# Side-chain replacements in a minibinder against dihydrofolate reductase

The target is dihydrofolate reductase from Bacillales.

Target sequence: MISLIVAYARNQVIGKDGDMPWHLPADLKNVKELTTGKTIVMGRKTFESIGKPLPNRRNVVLTRSQDFHPEGVDVVHTKEEVLAMGDVIIFGGSEIYRQFLDVVDRLYITEIDLETEGDTFFPAWDRDAYTLVDKREGIVDEKNVHPHAFYVYERKNS

Starting binder: GRPLSRREYGRILFREAVKAFFKFKGIPDPEEALRQFLRRMQEPMEYFKERLSPENYLDMKYRLMRFAYFFFSWGMGVSFDKFEELVREYIQ

Co-folded model of the target and the binder:
Amino acid sequence: MISLIVAYARNQVIGKDGDMPWHLPADLKNVKELTTGKTIVMGRKTFESIGKPLPNRRNVVLTRSQDFHPEGVDVVHTKEEVLAMGDVIIFGGSEIYRQFLDVVDRLYITEIDLETEGDTFFPAWDRDAYTLVDKREGIVDEKNVHPHAFYVYERKNS
Amino acid sequence: GRPLSRREYGRILFREAVKAFFKFKGIPDPEEALRQFLRRMQEPMEYFKERLSPENYLDMKYRLMRFAYFFFSWGMGVSFDKFEELVREYIQ
């Protein structure tokens, strides 16, 4: 099963200057719950912005670079190598999302009701190819000031 | 003389956070490890608080919080609530 996880603001903004342009601890908790013990796949730029392998999960970096061998990371060079791993979660960024959207079986999307500037975006995706199977409204409070919701979409049978 | 760009202060913050993390990640008590990390980060954060707009300083503080969530909460088990309590105590 190929899954994908993303949080985006209005206009599908996912980043600005190498980081998320919001603070939303509820989303960080959601990401932890969904990805702990799993295999996550990311691009080199996303890995470098985090700086170290995320703990308690298998960290895979997809890059064309042949000399990139950070400790604690599995490096692969093709989409086909990722697909051969079995169950994976596509973790970002924009270019990695774009490469895998056509094969993603399940989408974990956090939509954040925030207007913000960005330089990195989640690609347009075919909503009609998927069925919404779960929606959970996020709780707005002193720590989580942006309205948000957590969506799970599953690809329709073909 | 010119103001730091968002990319520049992000790189400096990240470099300092990585150094602090490697210095203190070996402390057995996760809350104490986080306290020492945050204490070490006070000086760079105060330096930037004096130089950045309130909006850019808040952005930098949130970037620090996300870094520490990954490595002290996900990795070492400090709860989100305790984490936010400690950040508030050490980073103004």
């Amino acid at each position: 099963m190929i899954s994908l996880i993303v949080a985006y603001a209005r206009n599908q903004v996912i980043g600005k200057d190498g980081d998320m342009p919001w603070h939303l601890p509820a989303d960080l908790k959601n990401v932890k719950e969904l990805t702990t013990g799993k295999t996550i796949v990311m691009g080199r730029k996303t890995f470098e912005s985090i700086g170290k392998p995320l703990p308690n999960r298998r960290n895979v970096v997809l890059t064309r670079s042949q000399d990139f061998h950070p400790e604690g990371v599995d490096v692969v060079h093709t989409k086909e190598e990722v697909l051969a791993m079995g169950d994976v979660i596509i973790f970002g960024g924009s270019e990695i999302y774009r490469q895998f959207l056509d094969v993603v079986d399940r989408l974990y999307i956090t939509e954040i009701d925030l207007e913000t500037e960005g330089d990195t975006f989640f690609p347009a995706w075919d909503r009609d190819a998927y069925t919404l199977v779960d929606k959970r409204e996020g709780i707005v409070d002193e720590k989580n000031v942006h309205p948000h919701a957590f969506y799970v979409y599953e690809r329709k049978n073909s | 003389g010119r103001p730091l760009s968002r990319r520049e202060y992000g790189r400096i913050l990240f470099r300092e956070a990585v150094k602090a993390f490697f210095k203190f990640k070996g402390i057995p008590d996760p809350e104490e490890a986080l306290r020492q990390f945050l204490r070490r980060m006070q000086e760079p954060m105060e330096y930037f608080k004096e130089r950045l707009s309130p909006e850019n300083y808040l952005d930098m503080k949130y970037r620090l919080m996300r870094f520490a969530y990954f490595f002290f909460s996900w990795g070492m088990g400090v709860s989100f609530d305790k984490f936010e309590e400690l950040v508030r105590e050490y980073i103004q």

Every structure and binding outcome here is computed, and none has been measured.

## Trial 1: F14R/R66W

Binder F14, in helix 1, rests against target I50 and G51. Binder R66, in helix 3, forms a salt bridge with target D19 and touches M20. For F14R/R66W, predicted binding to the target is lower.

R14 hydrogen-bonds to the backbone of target E48 and keeps G51 but leaves I50, while W66 retains only M20. A charge beside nonpolar I50, or too much bulk at position 66, could be responsible. The starting binder remains the working design.

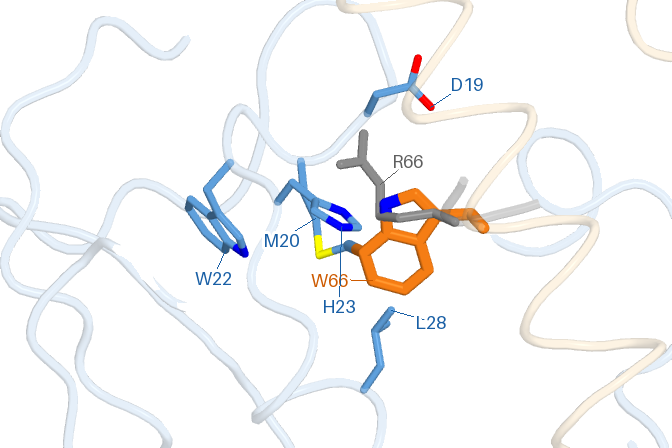
R66W beside target D19, M20, W22, H23 and L28, with the old side chain gray, the new one orange and target residues blue. Dashes in these pictures mark polar contacts in a single prediction; the text goes by what most predictions agree on, which may be fewer bonds.

## Trial 2: E84K

Binder E84, in helix 4, lies against target K143 and forms a salt bridge with it. Benchmarked against the working design, the E84K variant ranks far lower for predicted binding.

The variant cannot be placed reliably on the target, so its contacts are unknown. The charge reversal probably turns attraction to K143 into repulsion. E84 stays.

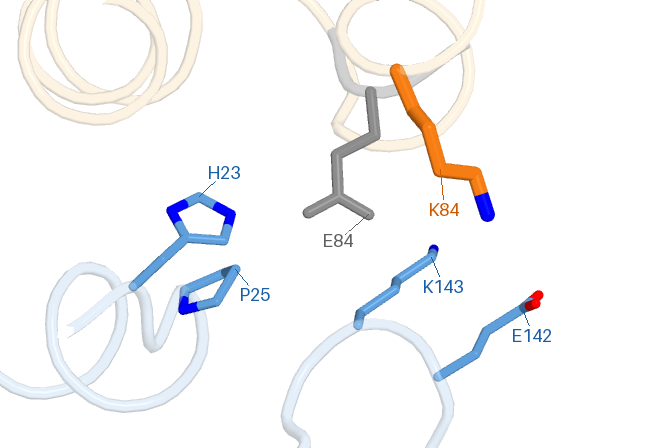
E84K with target H23, P25, E142 and K143.

## Trial 3: R6F/D59M

Binder R6, in helix 1, pairs with target D17 and hydrogen-bonds to the K16 backbone. Binder D59, in helix 3, has no consistent partner. Once R6F/D59M is adopted, the binder is predicted to bind more tightly.

F6 still touches target D17 but gives up both polar interactions. M59 reaches target P21, and binder Y62 gains target W22. Added nonpolar contact may outweigh the lost bonds, though neither replacement can be credited alone. This variant becomes the working design.

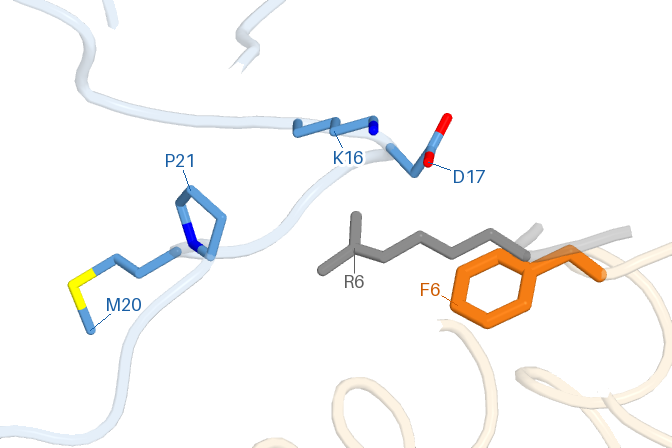
R6F near target K16, D17, M20 and P21.

## Trial 4: M65L/W74D

In binder helix 3, M65 touches target H23, while W74 nestles among target V31, K32, L54 and R57 and makes a backbone hydrogen bond to N56. The prediction is that M65L/W74D greatly weakens binding.

L65 still meets H23. D74 keeps K32 and N56 and forms a salt bridge with R57, but loses V31 and L54. Binder F70 also leaves target I50. The likeliest explanation is that a small charged group cannot cover the nonpolar surface that tryptophan buries. Neither replacement is kept.

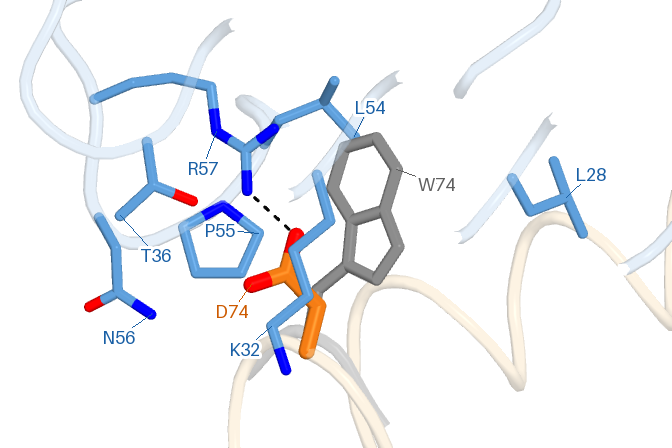
W74D among target L28, K32, L54, N56 and R57.

## Trial 5: F67I

Binder F67, in helix 3, only grazes target I50. Should F67I be adopted, the target is expected to be held more weakly.

I67 has no lasting target contact. Target P55 shifts from binder F71 to W74, and binder S73 gains a backbone hydrogen bond to target K32. These shifts suggest that the F67 ring helps position its neighbours despite making little contact itself. F67 stays.

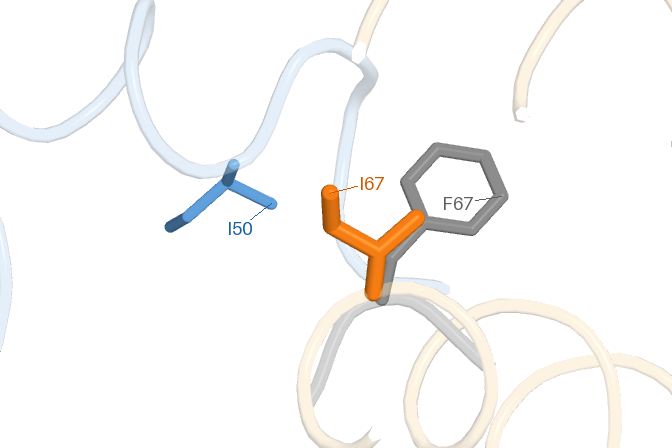
F67I next to target I50.

## Trial 6: F22D/M59R

Binder F22, in helix 1, leans on target K52, and binder M59 touches target P21. With F22D/M59R, predicted binding improves.

D22 forms a salt bridge with K52. R59 pairs with target D17 and hydrogen-bonds to the K16 backbone, although it sits near that lysine's positive charge. Binder R7 gains target D17, binder F21 and the like-charged K25 approach target K52, and binder R66 loses a hydrogen bond to the target M20 backbone. Better charge pairing plausibly helps, but the two contributions are not separated. Both replacements enter the working design.

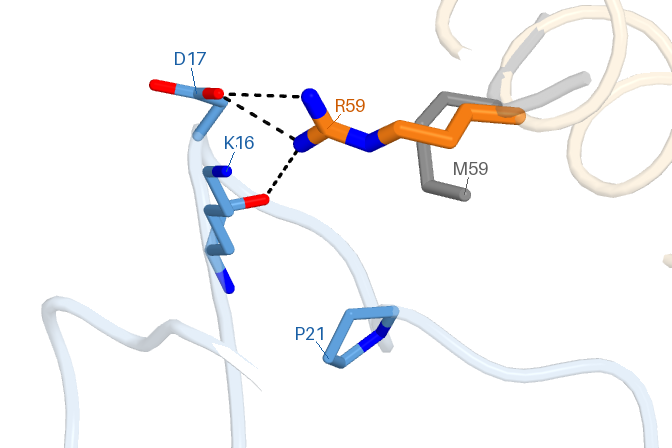
M59R with target K16, D17 and P21.

## Trial 7: F71Y/W74Y

Binder F71, in helix 3, covers target I50, K52, P53 and P55, while binder W74 lies against target V31, K32, L54 and R57. For F71Y/W74Y, computed binding is lower.

Y71 and Y74 hydrogen-bond to the backbones of target K52 and L28, respectively. However, Y71 loses I50 and P53, Y74 loses L54, and binder F70 leaves L28. Hydroxyl groups must shed water to enter an interface, and the new bonds apparently do not repay that cost and the lost nonpolar contact. The working design is unchanged.

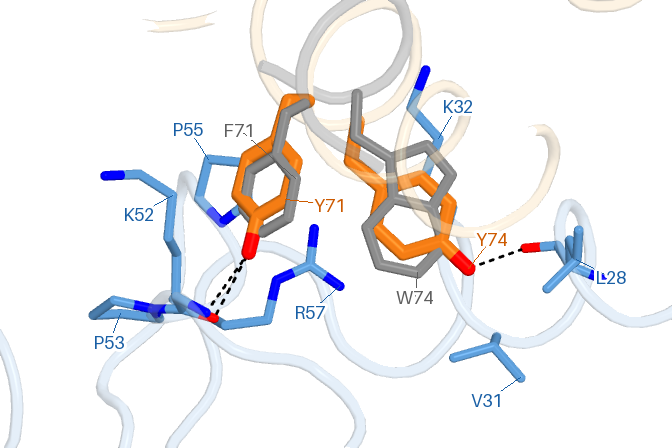
W74Y and F71Y with target L28, V31, K32, K52, P53, P55 and R57.

## Trial 8: R7E/R59V

Binder R7, in helix 1, touches target D17 and forms a salt bridge with D119. Binder R59 engages target K16 and D17. Compared with the working design, R7E/R59V ranks lower for predicted binding.

Neither new side chain keeps a target contact, though binder E84 gains a hydrogen bond to target H23. Putting a negative charge at position 7, near two target aspartates, is a plausible cause, but this pair does not isolate it. Both arginines stay.

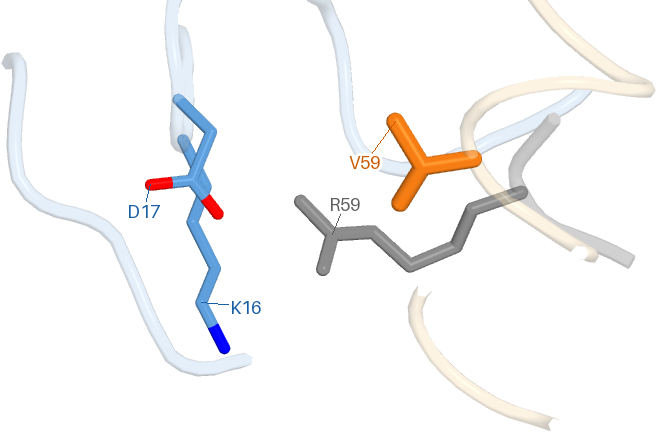
R59V beside target K16 and D17.

## Trial 9: F14I

In the working design, binder F14 makes only glancing contact with target I50. Once F14I is in place, the binder is modelled as binding more tightly.

I14 lightly brushes target E48, S49, I50 and G51. Binder V18 gains target G51, and binder F71 gains target L54. Binder R63 moves its hydrogen bond from the backbone of target D17 to G18, and binder R59 no longer leans on target K16. The smaller nonpolar side chain may let its neighbours settle closer. F14I is carried forward.

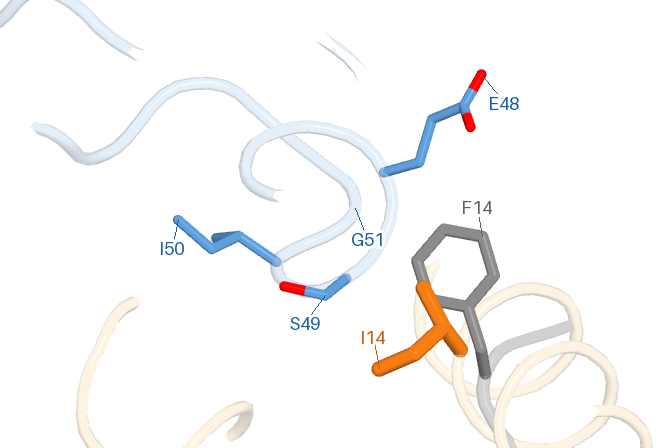
F14I alongside target E48, S49, I50 and G51.

## Trial 10: F21Y/E89R

Binder F21, in helix 1, rests on target K52, whereas binder E89, in helix 4, has no regular target contact. The expectation is that F21Y/E89R leaves binding about unchanged.

Y21 meets K52 as before, and R89 finds no partner. Keeping the ring at one site and reversing a charge outside the interface seem to alter little. Neither replacement is kept.

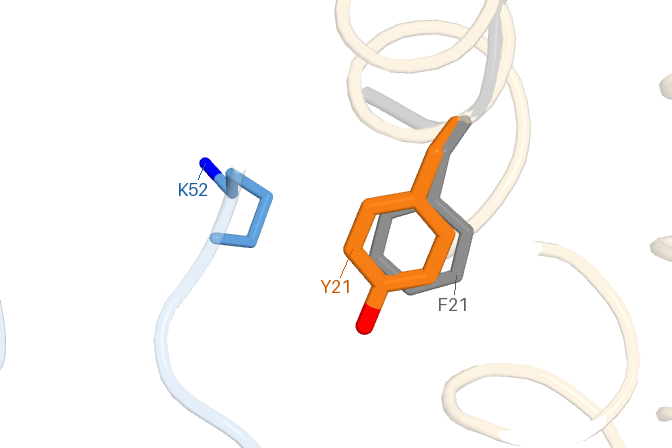
F21Y next to target K52.

## Trial 11: R59E/R66P

Binder R59 bonds to target D17 and the K16 backbone. Binder R66 pairs with target D19 and touches M20 and L28. Should R59E/R66P be adopted, the target is predicted to be held far more weakly.

E59 has no persistent contact, and P66 keeps only L28. Binder R63 switches from the backbone of target G18 to those of K16 and D17. Proline lacks the amide hydrogen that a helix needs, so distortion of helix 3 is a likely cause, although E59 may contribute. The working design stands.

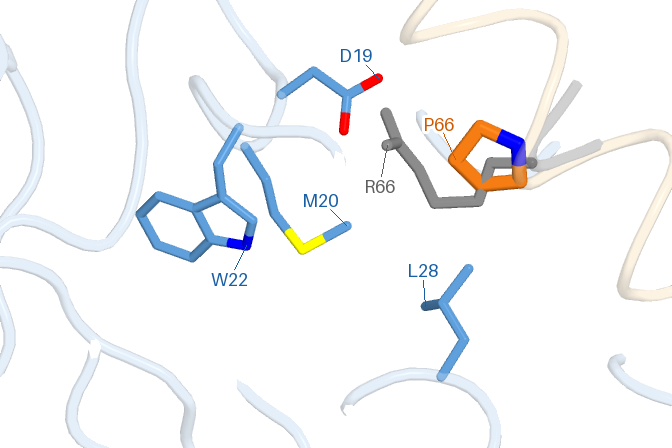
R66P with target D19, M20, W22 and L28.

## Trial 12: R59D/G75I

Binder G75, in helix 3, skims target P55 and N56, while binder R59 engages target K16 and D17. With R59D/G75I, predicted binding suffers badly.

D59 only grazes target M20 and P21, and binder R63 and R66 form new hydrogen bonds to the nearby target backbone. I75 presses on P55, while neighbouring binder W74 loses target V31 and its backbone bond to N56. A branched side chain in place of glycine may push the tryptophan out of position. Neither replacement is carried forward.

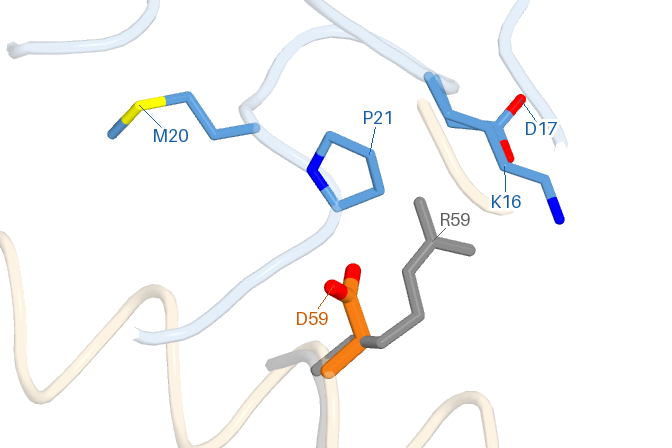
R59D near target K16, D17, M20 and P21.

## Trial 13: R66H

Binder R66 forms a salt bridge with target D19 and lies along M20 and L28. For R66H, predicted binding is roughly steady.

H66 loses the salt bridge, keeps M20 and L28, and touches and hydrogen-bonds to target H23. Either the new bond compensates or the salt bridge contributes little. The working design keeps R66.

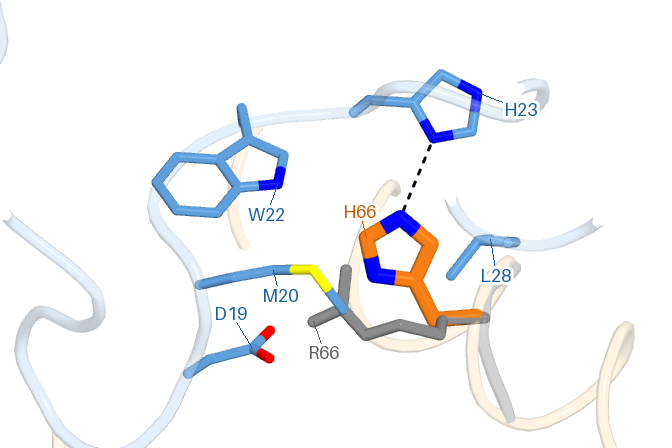
R66H among target D19, M20, W22, H23 and L28.

## Trial 14: R66V

The same binder arginine, in contact with target D19, M20 and L28, now becomes valine. Set against the working design, R66V ranks about equally for predicted binding.

V66 touches only L28, and binder R63 also comes away from D19. With no new bond to compensate, the D19 salt bridge looks dispensable. Valine and proline keep the same contact here, which supports backbone disruption as the explanation for trial 11. R66 is retained.

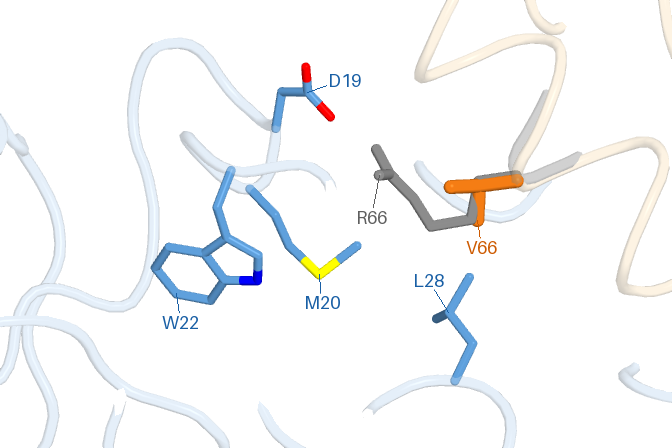
R66V beside target D19, M20, W22 and L28.

## Trial 15: R63P/F67P

Binder R63, in helix 3, hydrogen-bonds to the target G18 backbone and touches D19. One turn along, binder F67 brushes target I50. Once R63P/F67P is introduced, the binder is predicted to bind far more loosely.

P63 still meets D19, and P67 grazes target S49 and I50. In helix 1, binder F6 loses target D17 and binder R7 loses its salt bridge to target D119. Two prolines probably distort helix 3 enough to disturb contacts elsewhere. Both are set aside.

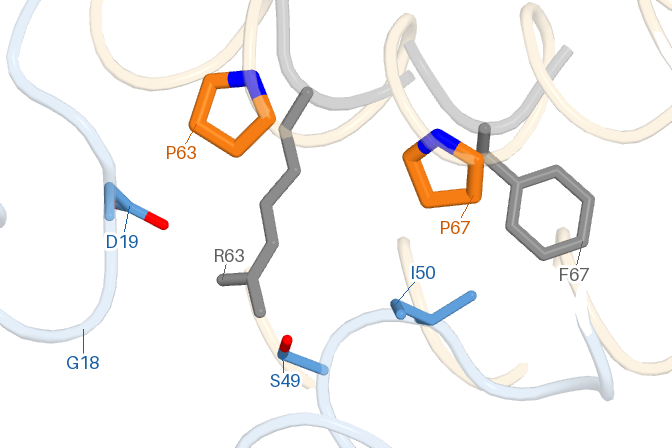
R63P and F67P with target G18, D19, S49 and I50.

## Trial 16: I14E/K25Y

Binder I14 sits lightly against target E48 through G51, and binder K25, also in helix 1, lies near the like charge of target K52. The prediction is that I14E/K25Y weakens binding.

E14 contacts G51, and Y25 has no stable partner. Binder R66 gains a bond to the target W22 backbone, while binder R63 loses its bond to target G18. Any relief of lysine repulsion may be outweighed by placing a carboxylate near acidic E48 and nonpolar I50. The working design is unchanged.

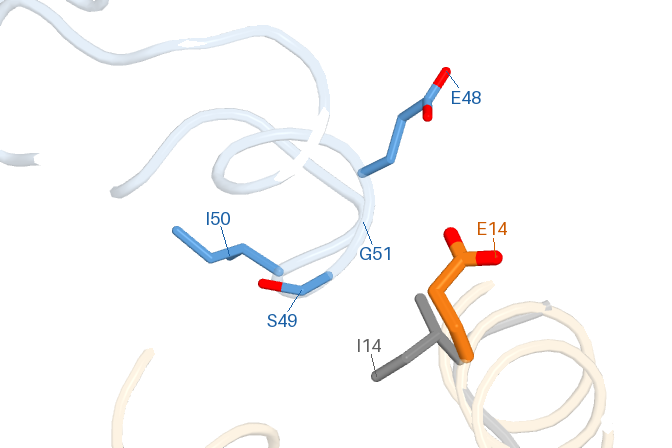
I14E alongside target E48, S49, I50 and G51.

## Trial 17: R59D

Binder R59, which pairs with target D17 and bonds to the K16 backbone, is now replaced alone. Should R59D be adopted, the target is expected to be held about as tightly.

D59 merely brushes target M20. Binder R63 trades the backbone of target G18 for those of K16 and D17, and binder R66 bonds to the M20 backbone, which may compensate. Position 59 thus appears tolerant, pointing to G75I as the source of the large loss in trial 12. R59 stays.

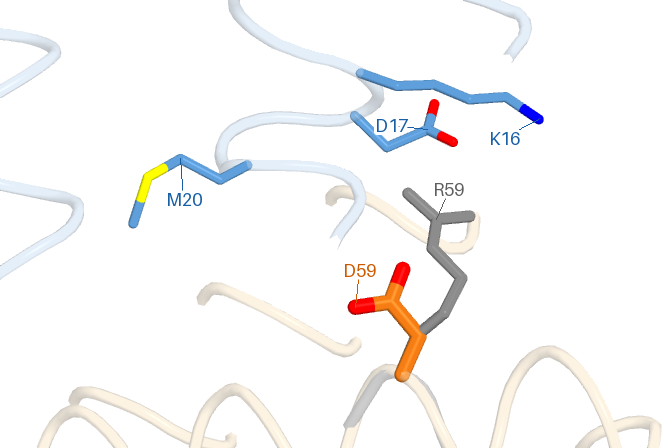
R59D with target K16, D17 and M20.

## Trial 18: F70Y/W74Y

Binder F70, in helix 3, sits among target L28, I50 and L54, and binder W74 covers target V31, K32, L54 and R57. With F70Y/W74Y, modelled binding suffers.

Y70 loses I50. Y74 touches target K32, P55 and N56 and hydrogen-bonds to T36 and N56, but leaves V31, L54 and R57. As in trial 7, new polar bonds seem a poor exchange for nonpolar burial, though neither tyrosine is tested alone. Neither is kept.

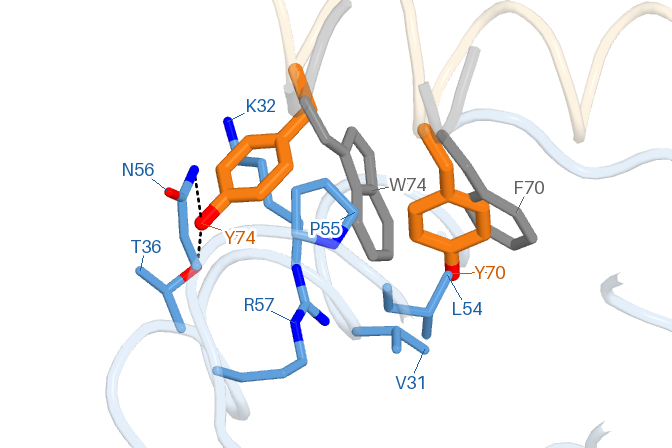
W74Y and F70Y with target V31, K32, T36, L54, P55, N56 and R57.

## The final design

The best design is the working design from trial 9, which carries R6F/F14I/F22D/D59R relative to the start. It ranks far above the starting binder for predicted binding, and its interface is modelled with confidence.

Final sequence: GRPLSFREYGRILIREAVKAFDKFKGIPDPEEALRQFLRRMQEPMEYFKERLSPENYLRMKYRLMRFAYFFFSWGMGVSFDKFEELVREYIQ

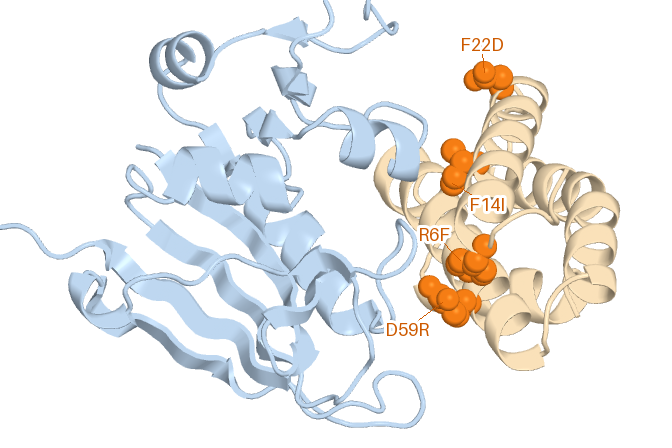
The final complex, with the target pale blue, the binder pale orange and side chains that differ from the start as orange spheres.

## What this target wants from a binder

The predictions favor an aromatic core on binder helix 3, where F70, F71 and W74 cover target L28, V31, I50, L54 and P55. Variants with tyrosine or aspartate in this core rank lower even when they add polar bonds. Binder F67 and G75 hardly touch the target, yet both appear to support the core, one with a ring and the other by leaving room. At binder position 14, isoleucine is preferred to phenylalanine, and both variants with a charge there rank lower.

Around the core, the predictions favor complementary charges. The clearest case is binder E84 opposite target K143. Binder D22 opposite target K52 and binder R7 near target D17 and D119 also look useful, though that evidence comes from paired replacements. Not every salt bridge matters, since those of binder R59 and R66 can each be removed with little predicted effect.

The changes the predictions disfavor most are a positive charge at binder position 84, bulk at 75 and, judging from paired replacements, aspartate in place of W74 and proline within helix 3.